The binder, an antibody Fv, covers a patch of helices, loops and strand on the anti-sigma F factor antagonist from Bacillota, where hydrophobic side chains lie among charged ones.

Target: MVITTLINKGVLVVRVDGELDMHVTDDFRNTLDKCMDNTGIKEVILNLQRVEFIDSSGIGAILGRYKKIHFMGGSLCIVGIQPVVMRIFELSGLFKIIKTYPTETDAFTCL

Starting design: VH: QVQLVQSGAEVKKPGASVKVSCKASGYDFAAHPMHWVRQAPGQGLEWMGYIFAYLDLEKYNEKFRGKATMTSDTSASTAYMELSSLRSDDTAVYYCARGMSGAKSFDYWGQGTTVTVSS VL: DIVMTQSPSTLSASVGDRVTITCKASQDVRRFLAWYQQKPGKAPKLLISDANTLQSGVPSRFSGSGSGTEFTLTISSLQPDDFATYFCQQGRSNTWTFGQGTKLEIK

In silico complex, binder last:
């Protein structure tokens, strides 16, 4: 799993490449937390365009970060959810509370 | 239709407590934060806090920490707010209000519950 | 906390007038600004979300504008039903805060 981060228009864009599973959830959590702490930014776009596998631990890590950001008064949205992983997002109920978009550009127009 | 129905008016003495209920219908109760907002007589609106059942999360305005306790019963689609150690300056109308996802505003409000604290 | 300051505090106007109410935020709230109408003895009613998004069932004579720190609510042709108190509210903070209100009275 590789995470790339950048700042665009006061928003932290987090791009994940690889599998988001139980082996990497600590790294995922720590990277996001450090980026937010270092930048002071609490508006986050999570880009999963290059993620073809997520398990329940990965979903839990995403929900845990959403909960933290929401408590801070920030926002988190997700872009680029692939068809191959769509089912686990549906079963988790995540779509009930987290906004999703096809692309980063779409997310920026709705921020 | 979304509806928020609050419990009736309460008259209390100083030092008592009161628990206000807010029964929601017409939507997925757990998927929206439920906020509480107070309005003292002749005053503006003041946000008190929220409960977000899906996340098992509550957040309080610091002014009301220790004064207000917010809970919910998801199976009954009902939110509760308890005020402890009531004082005369707790006299107000208390509203529950549904949070909109992403818009950070309150799209549906209960009718309000008047709490009067007098000796 | 982000302080929301409305002006004017009281506004007297006649039916048919164009009315503008201003809301200033102490910090940048982006577009996360809402407007509410409240009549005596009633709950607030959401008119506008996201600075300029008119809520369903709200008359088109109501409009909102602005972003960042300065916002306006405009009523293009005042009707008898519009005499009420109006509140702005920011939604970008760790706490939600309201303006102190603007009472719109018949002249």
């Amino acid at each position: 799993m590789v995470i790339t981060t950048l700042i665009n228009k006061g928003v932290l864009v987090v791009r994940v490449d690889g599998e988001l599973d139980m082996h990497v959830t600590d790294d995922f959590r720590n990277t996001l937390d450090k980026c937010m702490d270092n930048t002071g930014i609490k508006e986050v776009i999570l880009n999963l365009q290059r993620v073809e596998f997520i398990d329940s631990s990965g979903i839990g890590a995403i929900l845990g970060r959403y909960k933290k950001i929401h408590f801070m008064g920030g926002s988190l949205c997700i872009v680029g959810i692939q068809p191959v992983v769509m089912r686990i997002f549906e079963l988790s109920g995540l779509f009930k509370i987290i906004k999703t978009y096809p692309t980063e550009t779409d997310a920026f127009t709705c921020l | 239709q979304v509806q928020l129905v609050q419990s009736g008016a309460e008259v209390k003495k100083p030092g008592a407590s009161v628990k206000v209920s807010c029964k929601a219908s017409g939507y997925d109760f757990a998927a929206h934060p439920m906020h509480w907002v107070r309005q003292a007589p002749g005053q503006g609106l003041e946000w008190m806090g929220y409960i977000f059942a899906y996340l098992d999360l509550e957040k309080y305005n610091e002014k009301f920490r220790g004064k207000a306790t917010m809970t919910s019963d998801t199976s009954a689609s009902t939110a509760y707010m308890e005020l402890s150690s009531l004082r005369s300056d707790d006299t107000a109308v208390y509203y529950c209000a549904r949070g909109m996802s992403g818009a950070k505003s309150f799209d549906y409000w209960g009718q309000g519950t008047t709490v009067t604290v007098s000796s | 906390d982000i302080v929301m300051t409305q002006s004017p505090s009281t506004l007297s106007a006649s039916v048919g007038d164009r009315v503008t109410i201003t809301c200033k935020a102490s910090q940048d709230v982006r577009r996360f600004l809402a407007w509410y109408q409240q009549k005596p003895g009633k709950a607030p009613k959401l008119l506008i979300s996201d600075a300029n998004t008119l809520q369903s069932g709200v008359p088109s004579r109501f409009s909102g504008s602005g972003s960042g720190t300065e916002f306006t609510l405009t009523i293009s042709s005042l009707q008898p039903d519009d005499f009420a108190t109006y509140f702005c509210q920011q939604g970008r903070s760790n706490t939600w805060t309201f303006g102190q209100g603007t009472k719109l009275e018949i002249k």

Every structure and outcome here reflects how a prediction model sees the interface, and none comes from an experiment. Numbering runs sequentially along each chain, not by an antibody scheme. Binder residues are marked heavy or light, and unmarked residues are the target's. Each step mutates the template, the best design so far, and is compared with it.

Q: What does heavy Y54F do in CDR-H2?

A: It ranks better and becomes the template. The tyrosine lies against L63, G93 and I97 and hydrogen-bonds to the S92 backbone. Phenylalanine keeps only the G93 and I97 contacts, which suggests that the hydroxyl is not worth burying in this largely nonpolar spot.

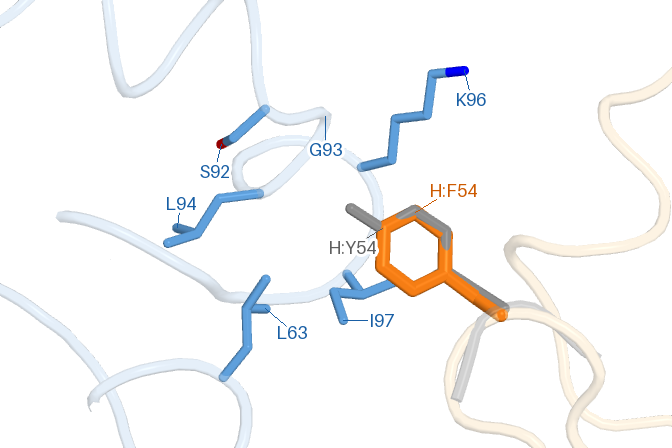
Heavy Y54F, with the old side chain gray, the new one orange, and target residues including L63, S92, G93 and I97 blue. These views use one predicted model apiece and draw its polar contacts as dashes; the text counts only contacts that most of the models share.

Q: How does heavy L55E, next door, fare?

A: Predicted affinity falls steeply. Leucine nestles among Y66, K67 and I97, with its backbone bonded to K67. With glutamate, the model cannot place the binder reliably, probably because a charge suits this greasy niche poorly.

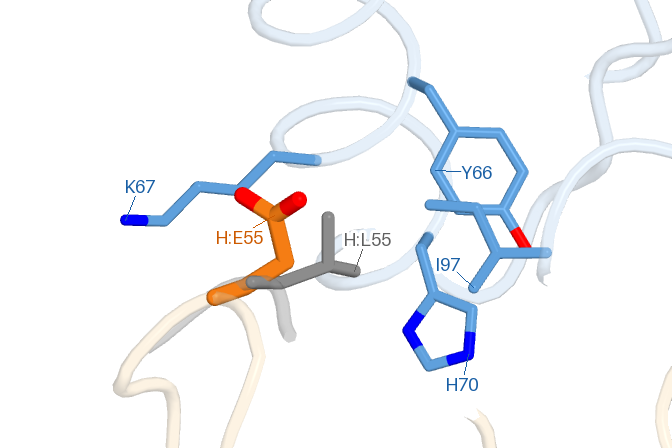
Heavy L55E, laid onto the template's pose near Y66, K67 and I97.

Q: What follows from heavy Y50L, heavy S101T and light R30K together?

A: The variant ranks far worse and has no dependable pose. Heavy Y50 both rests on H70 and hydrogen-bonds to it, while the other two residues only graze the target. Losing the tyrosine is the likeliest cause, though it is not tested alone.

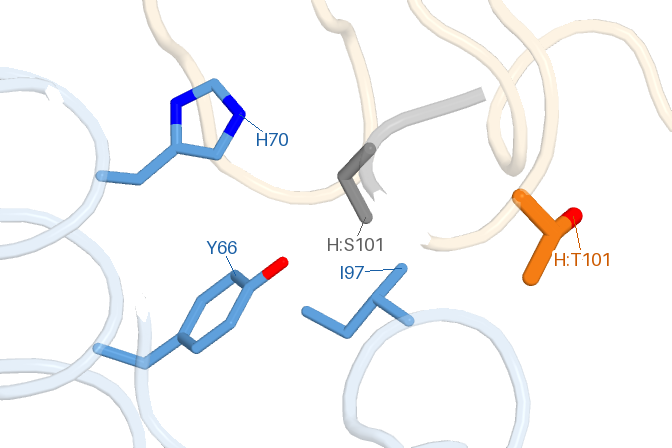
Heavy S101T, overlaid on the template's pose beside Y66, H70 and I97.

Q: What about light N94A in CDR-L3?

A: Predicted affinity rises sharply, and the mutation is kept. Asparagine bonds to the H70 backbone and touches G73, whereas alanine only brushes K42 and M72. Elsewhere, light R30 and light F32 now meet E43, and light R31 bonds to the T109 backbone. The smaller residue may let the light chain settle closer.

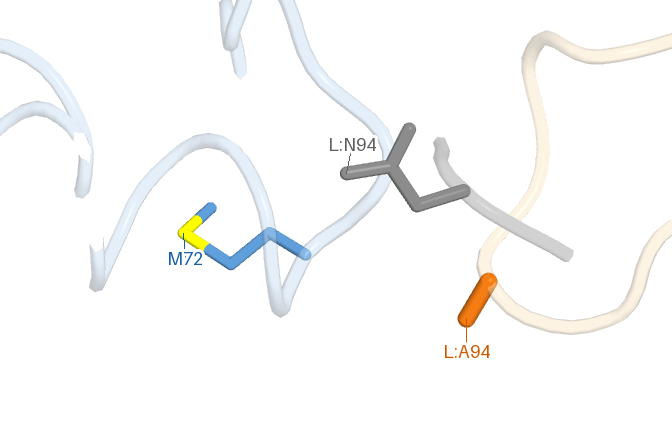
Light N94A near M72, with the old binder laid onto the new pose.

Q: How do heavy K104G, light F32I and light R92A fare together?

A: They rank far worse, leaving the binder's placement uncertain. In the template, heavy K104 hydrogen-bonds to S75 and the backbones of G73 and G74, light F32 leans on E43, and light R92 forms a salt bridge with E43. All three side chains change at once, so none can be singled out.

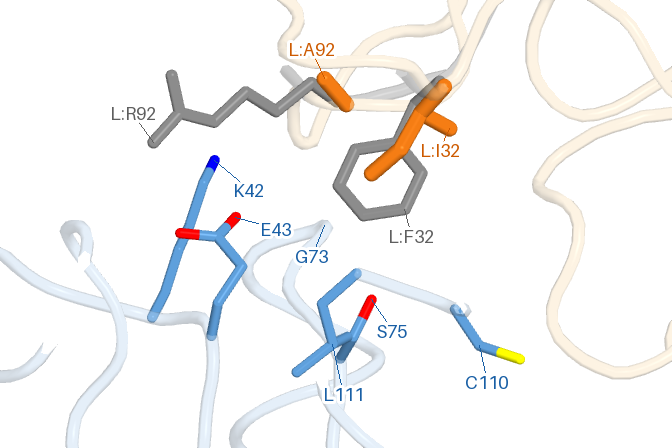
Light R92A and light F32I, superimposed on the template's pose near K42, E43 and S75.

Q: What does heavy P33E do in CDR-H1?

A: It ranks worse. Proline hardly reaches H70, while glutamate contacts it and forms a hydrogen bond. However, heavy Y50 loses its own bond to H70, heavy D56 its backbone bond to K67, and light F32 its contact with E43. The new bond seems to cost more than it brings.

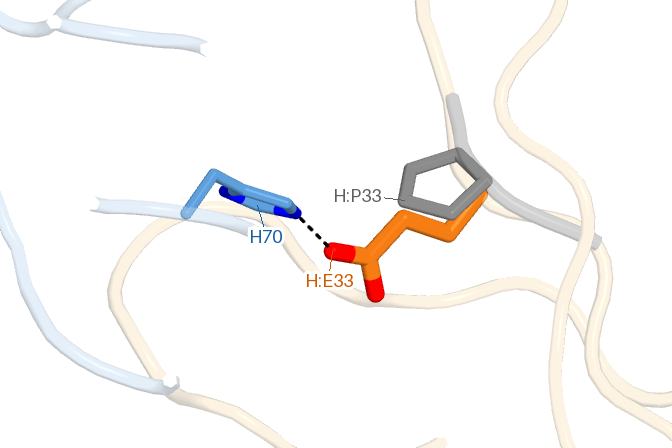
Heavy P33E beside the target's H70.

Q: What happens with heavy L55W?

A: Predicted affinity falls a long way. Leucine's fit against Y66, K67 and I97 gives way to a complex the model cannot settle. Tryptophan is hydrophobic but much larger, so, taken with the glutamate result, both size and polarity appear to matter here.

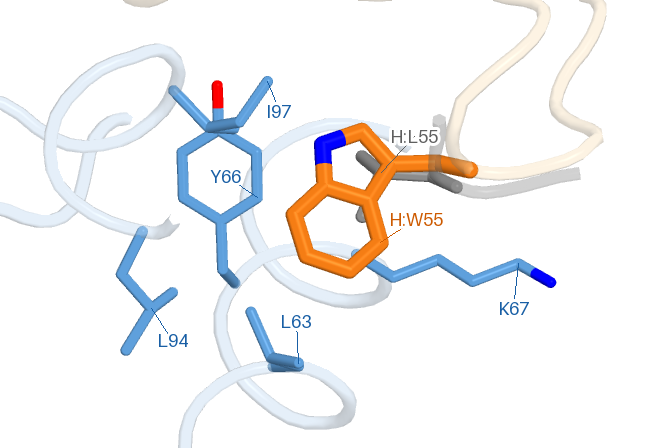
Heavy L55W with L63, Y66, K67 and I97.

Q: Where do heavy F54Y, heavy S101R and light R92K leave the design?

A: It ranks worse. Heavy Y54 regains its bond to S92, and heavy R101 reaches K96 and I97. Light K92 lacks the salt bridge to E43, which pairs with heavy K104 instead. Reversing the first step plausibly contributes, but the effects cannot be separated.

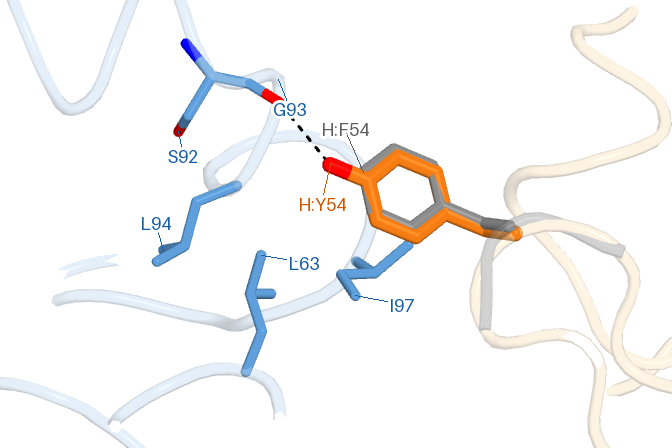
Heavy F54Y near L63, S92, G93 and I97.

Q: What is the effect of heavy S101G in CDR-H3?

A: Predicted affinity falls. Serine just grazes K99 and glycine just grazes I97, so local contacts explain little. The backbone bond from heavy D56 to K67 also goes, and glycine may loosen the loop.

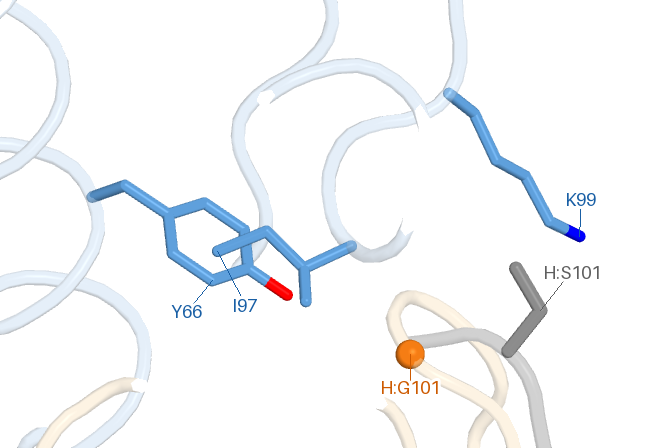
Heavy S101G with Y66, I97 and K99.

Q: How does heavy F52K in CDR-H2 compare?

A: It ranks far worse. The phenylalanine ring sits against H70 and I97, and with lysine no convincing pose emerges. A flexible, charged chain is probably a poor substitute for that flat, nonpolar surface.

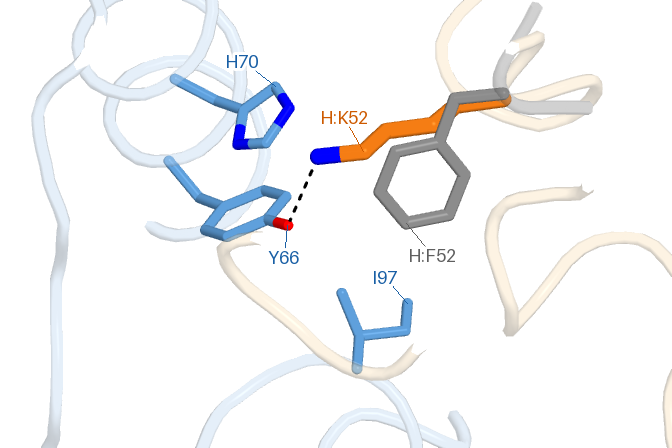
Heavy F52K beside Y66, H70 and I97.

Q: What comes of heavy D28E, heavy L57K and light R31N?

A: Predicted affinity falls sharply, and the pose becomes unreliable. In the template, heavy D28 pairs with K96, heavy L57 rests on K67 and F71, and light R31 meets T109, C110 and L111. A lysine facing K67 could be repelled, though any of the three mutations may be responsible.

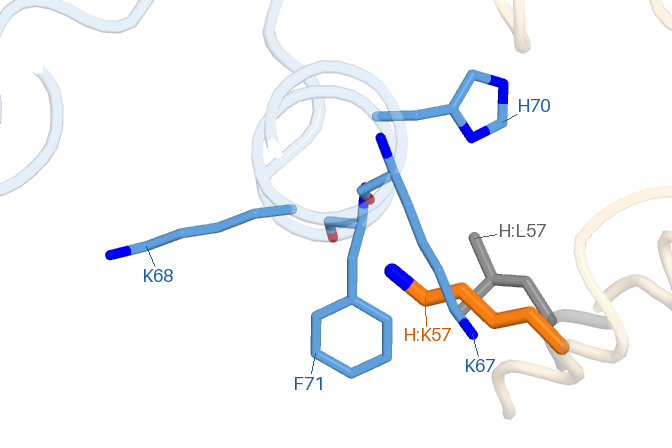
Heavy L57K, laid onto the template's pose by K67, H70 and F71.

Q: What does light R92L do in CDR-L3?

A: The design ranks worse. Leucine keeps the backbone bond to K42 but cannot form the salt bridge with E43. Among other shifts, heavy K104 takes up E43 and loses its bond to G74. The rearrangement apparently does not make up for the arginine.

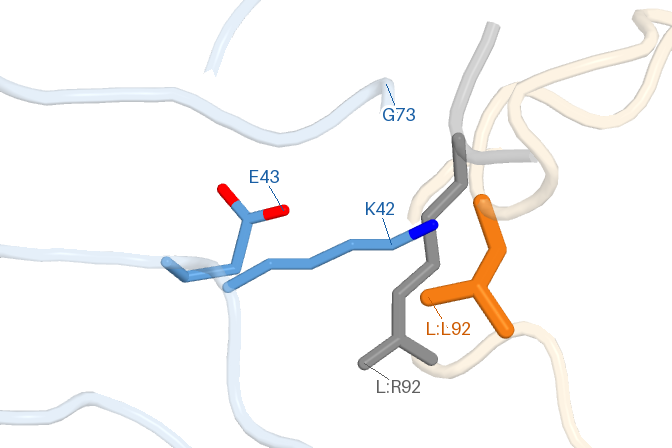
Light R92L near K42, E43 and G73.

Q: And light F32Y in CDR-L1?

A: Predicted affinity rises, making this the template. Phenylalanine leans on E43, whereas tyrosine hydrogen-bonds to S75. Light R31 loses its contact with L111, but giving the added hydroxyl a polar partner seems to outweigh that.

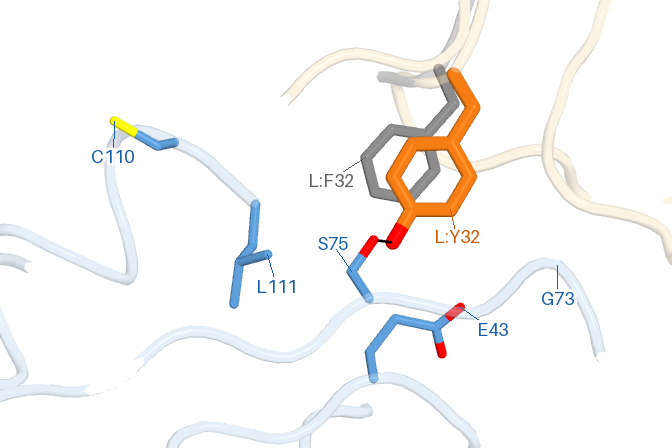
Light F32Y with E43, S75 and L111.

Q: How does light S93R in CDR-L3 turn out?

A: It ranks far worse. Serine only skims K42, M72 and G73, while arginine puts a positive charge close to K42. Hydrogen bonds to F71 and G10 appear elsewhere, but others to K67 and G73 vanish. Repulsion is a likely cause.

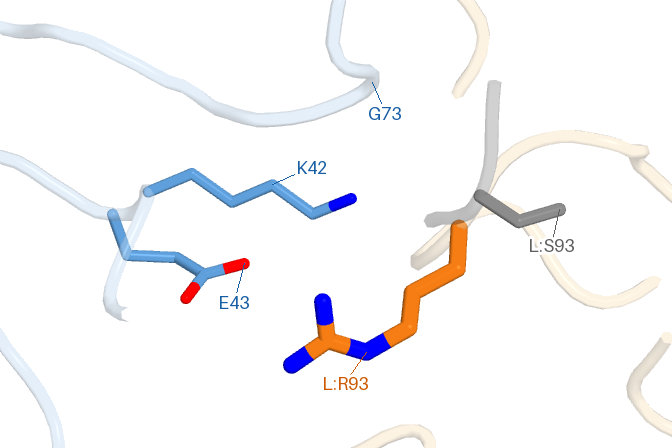
Light S93R beside K42, E43 and G73.

Q: What do heavy G99Q, heavy S101F and heavy F106L do in CDR-H3?

A: Together they rank better and are carried forward. Where serine scarcely meets the target, heavy F101 lies across K96, I97, I98 and K99. Heavy Q99 just reaches H70, and heavy position 106 makes no lasting contact before or after. Heavy F52 also gains Y66, and heavy L57 gains H70. The new ring may explain the rise, but no variant isolates it.

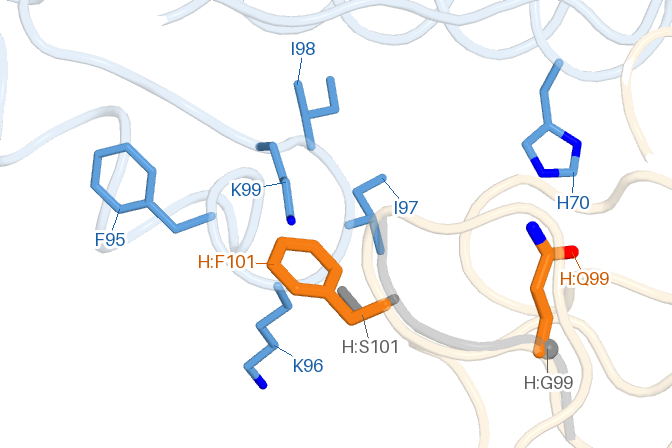
Heavy S101F and heavy G99Q with H70 and the stretch from F95 to K99.

This last variant is the best overall and ranks far better than the start, with a confidently predicted interface. It carries heavy Y54F, heavy G99Q, heavy S101F, heavy F106L, light F32Y and light N94A.

Final design: VH: QVQLVQSGAEVKKPGASVKVSCKASGYDFAAHPMHWVRQAPGQGLEWMGYIFAFLDLEKYNEKFRGKATMTSDTSASTAYMELSSLRSDDTAVYYCARQMFGAKSLDYWGQGTTVTVSS VL: DIVMTQSPSTLSASVGDRVTITCKASQDVRRYLAWYQQKPGKAPKLLISDANTLQSGVPSRFSGSGSGTEFTLTISSLQPDDFATYFCQQGRSATWTFGQGTKLEIK

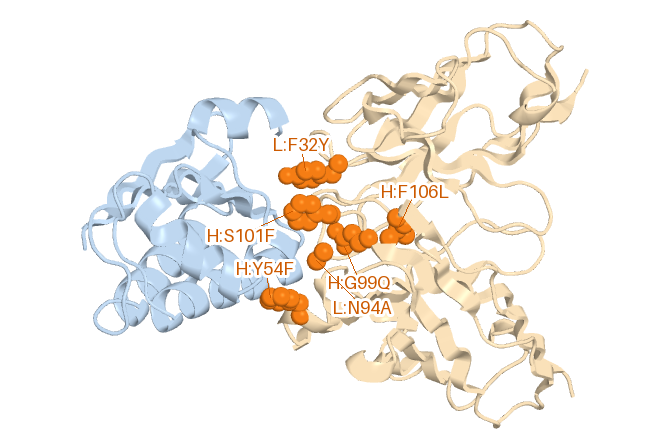
The final complex, with the target pale blue, the binder pale orange and side chains that differ from the start as orange spheres.

The predictions favor a hydrophobic CDR-H2 over Y66, K67, H70, F71 and I97, with phenylalanine at heavy 52 and heavy 54 and leucine at heavy 55. Heavy Y50 on H70, heavy L57 on F71, heavy F101 along K96 to K99, heavy D28 paired with K96, and heavy K104 bonded to G73 and G74 also carry the modelled interface, though their support comes from combined mutations.

On the light chain, the predictions favor arginine at light 92 for E43, tyrosine at light 32 for S75, and a small alanine at light 94. They disfavor lysine at heavy 52, negative charge or bulk at heavy 55, glutamate at heavy 33, glycine at heavy 101, and positive charge at light 93 beside K42. An extra hydrogen bond does not by itself promise higher predicted affinity, so weigh it against the contacts it displaces.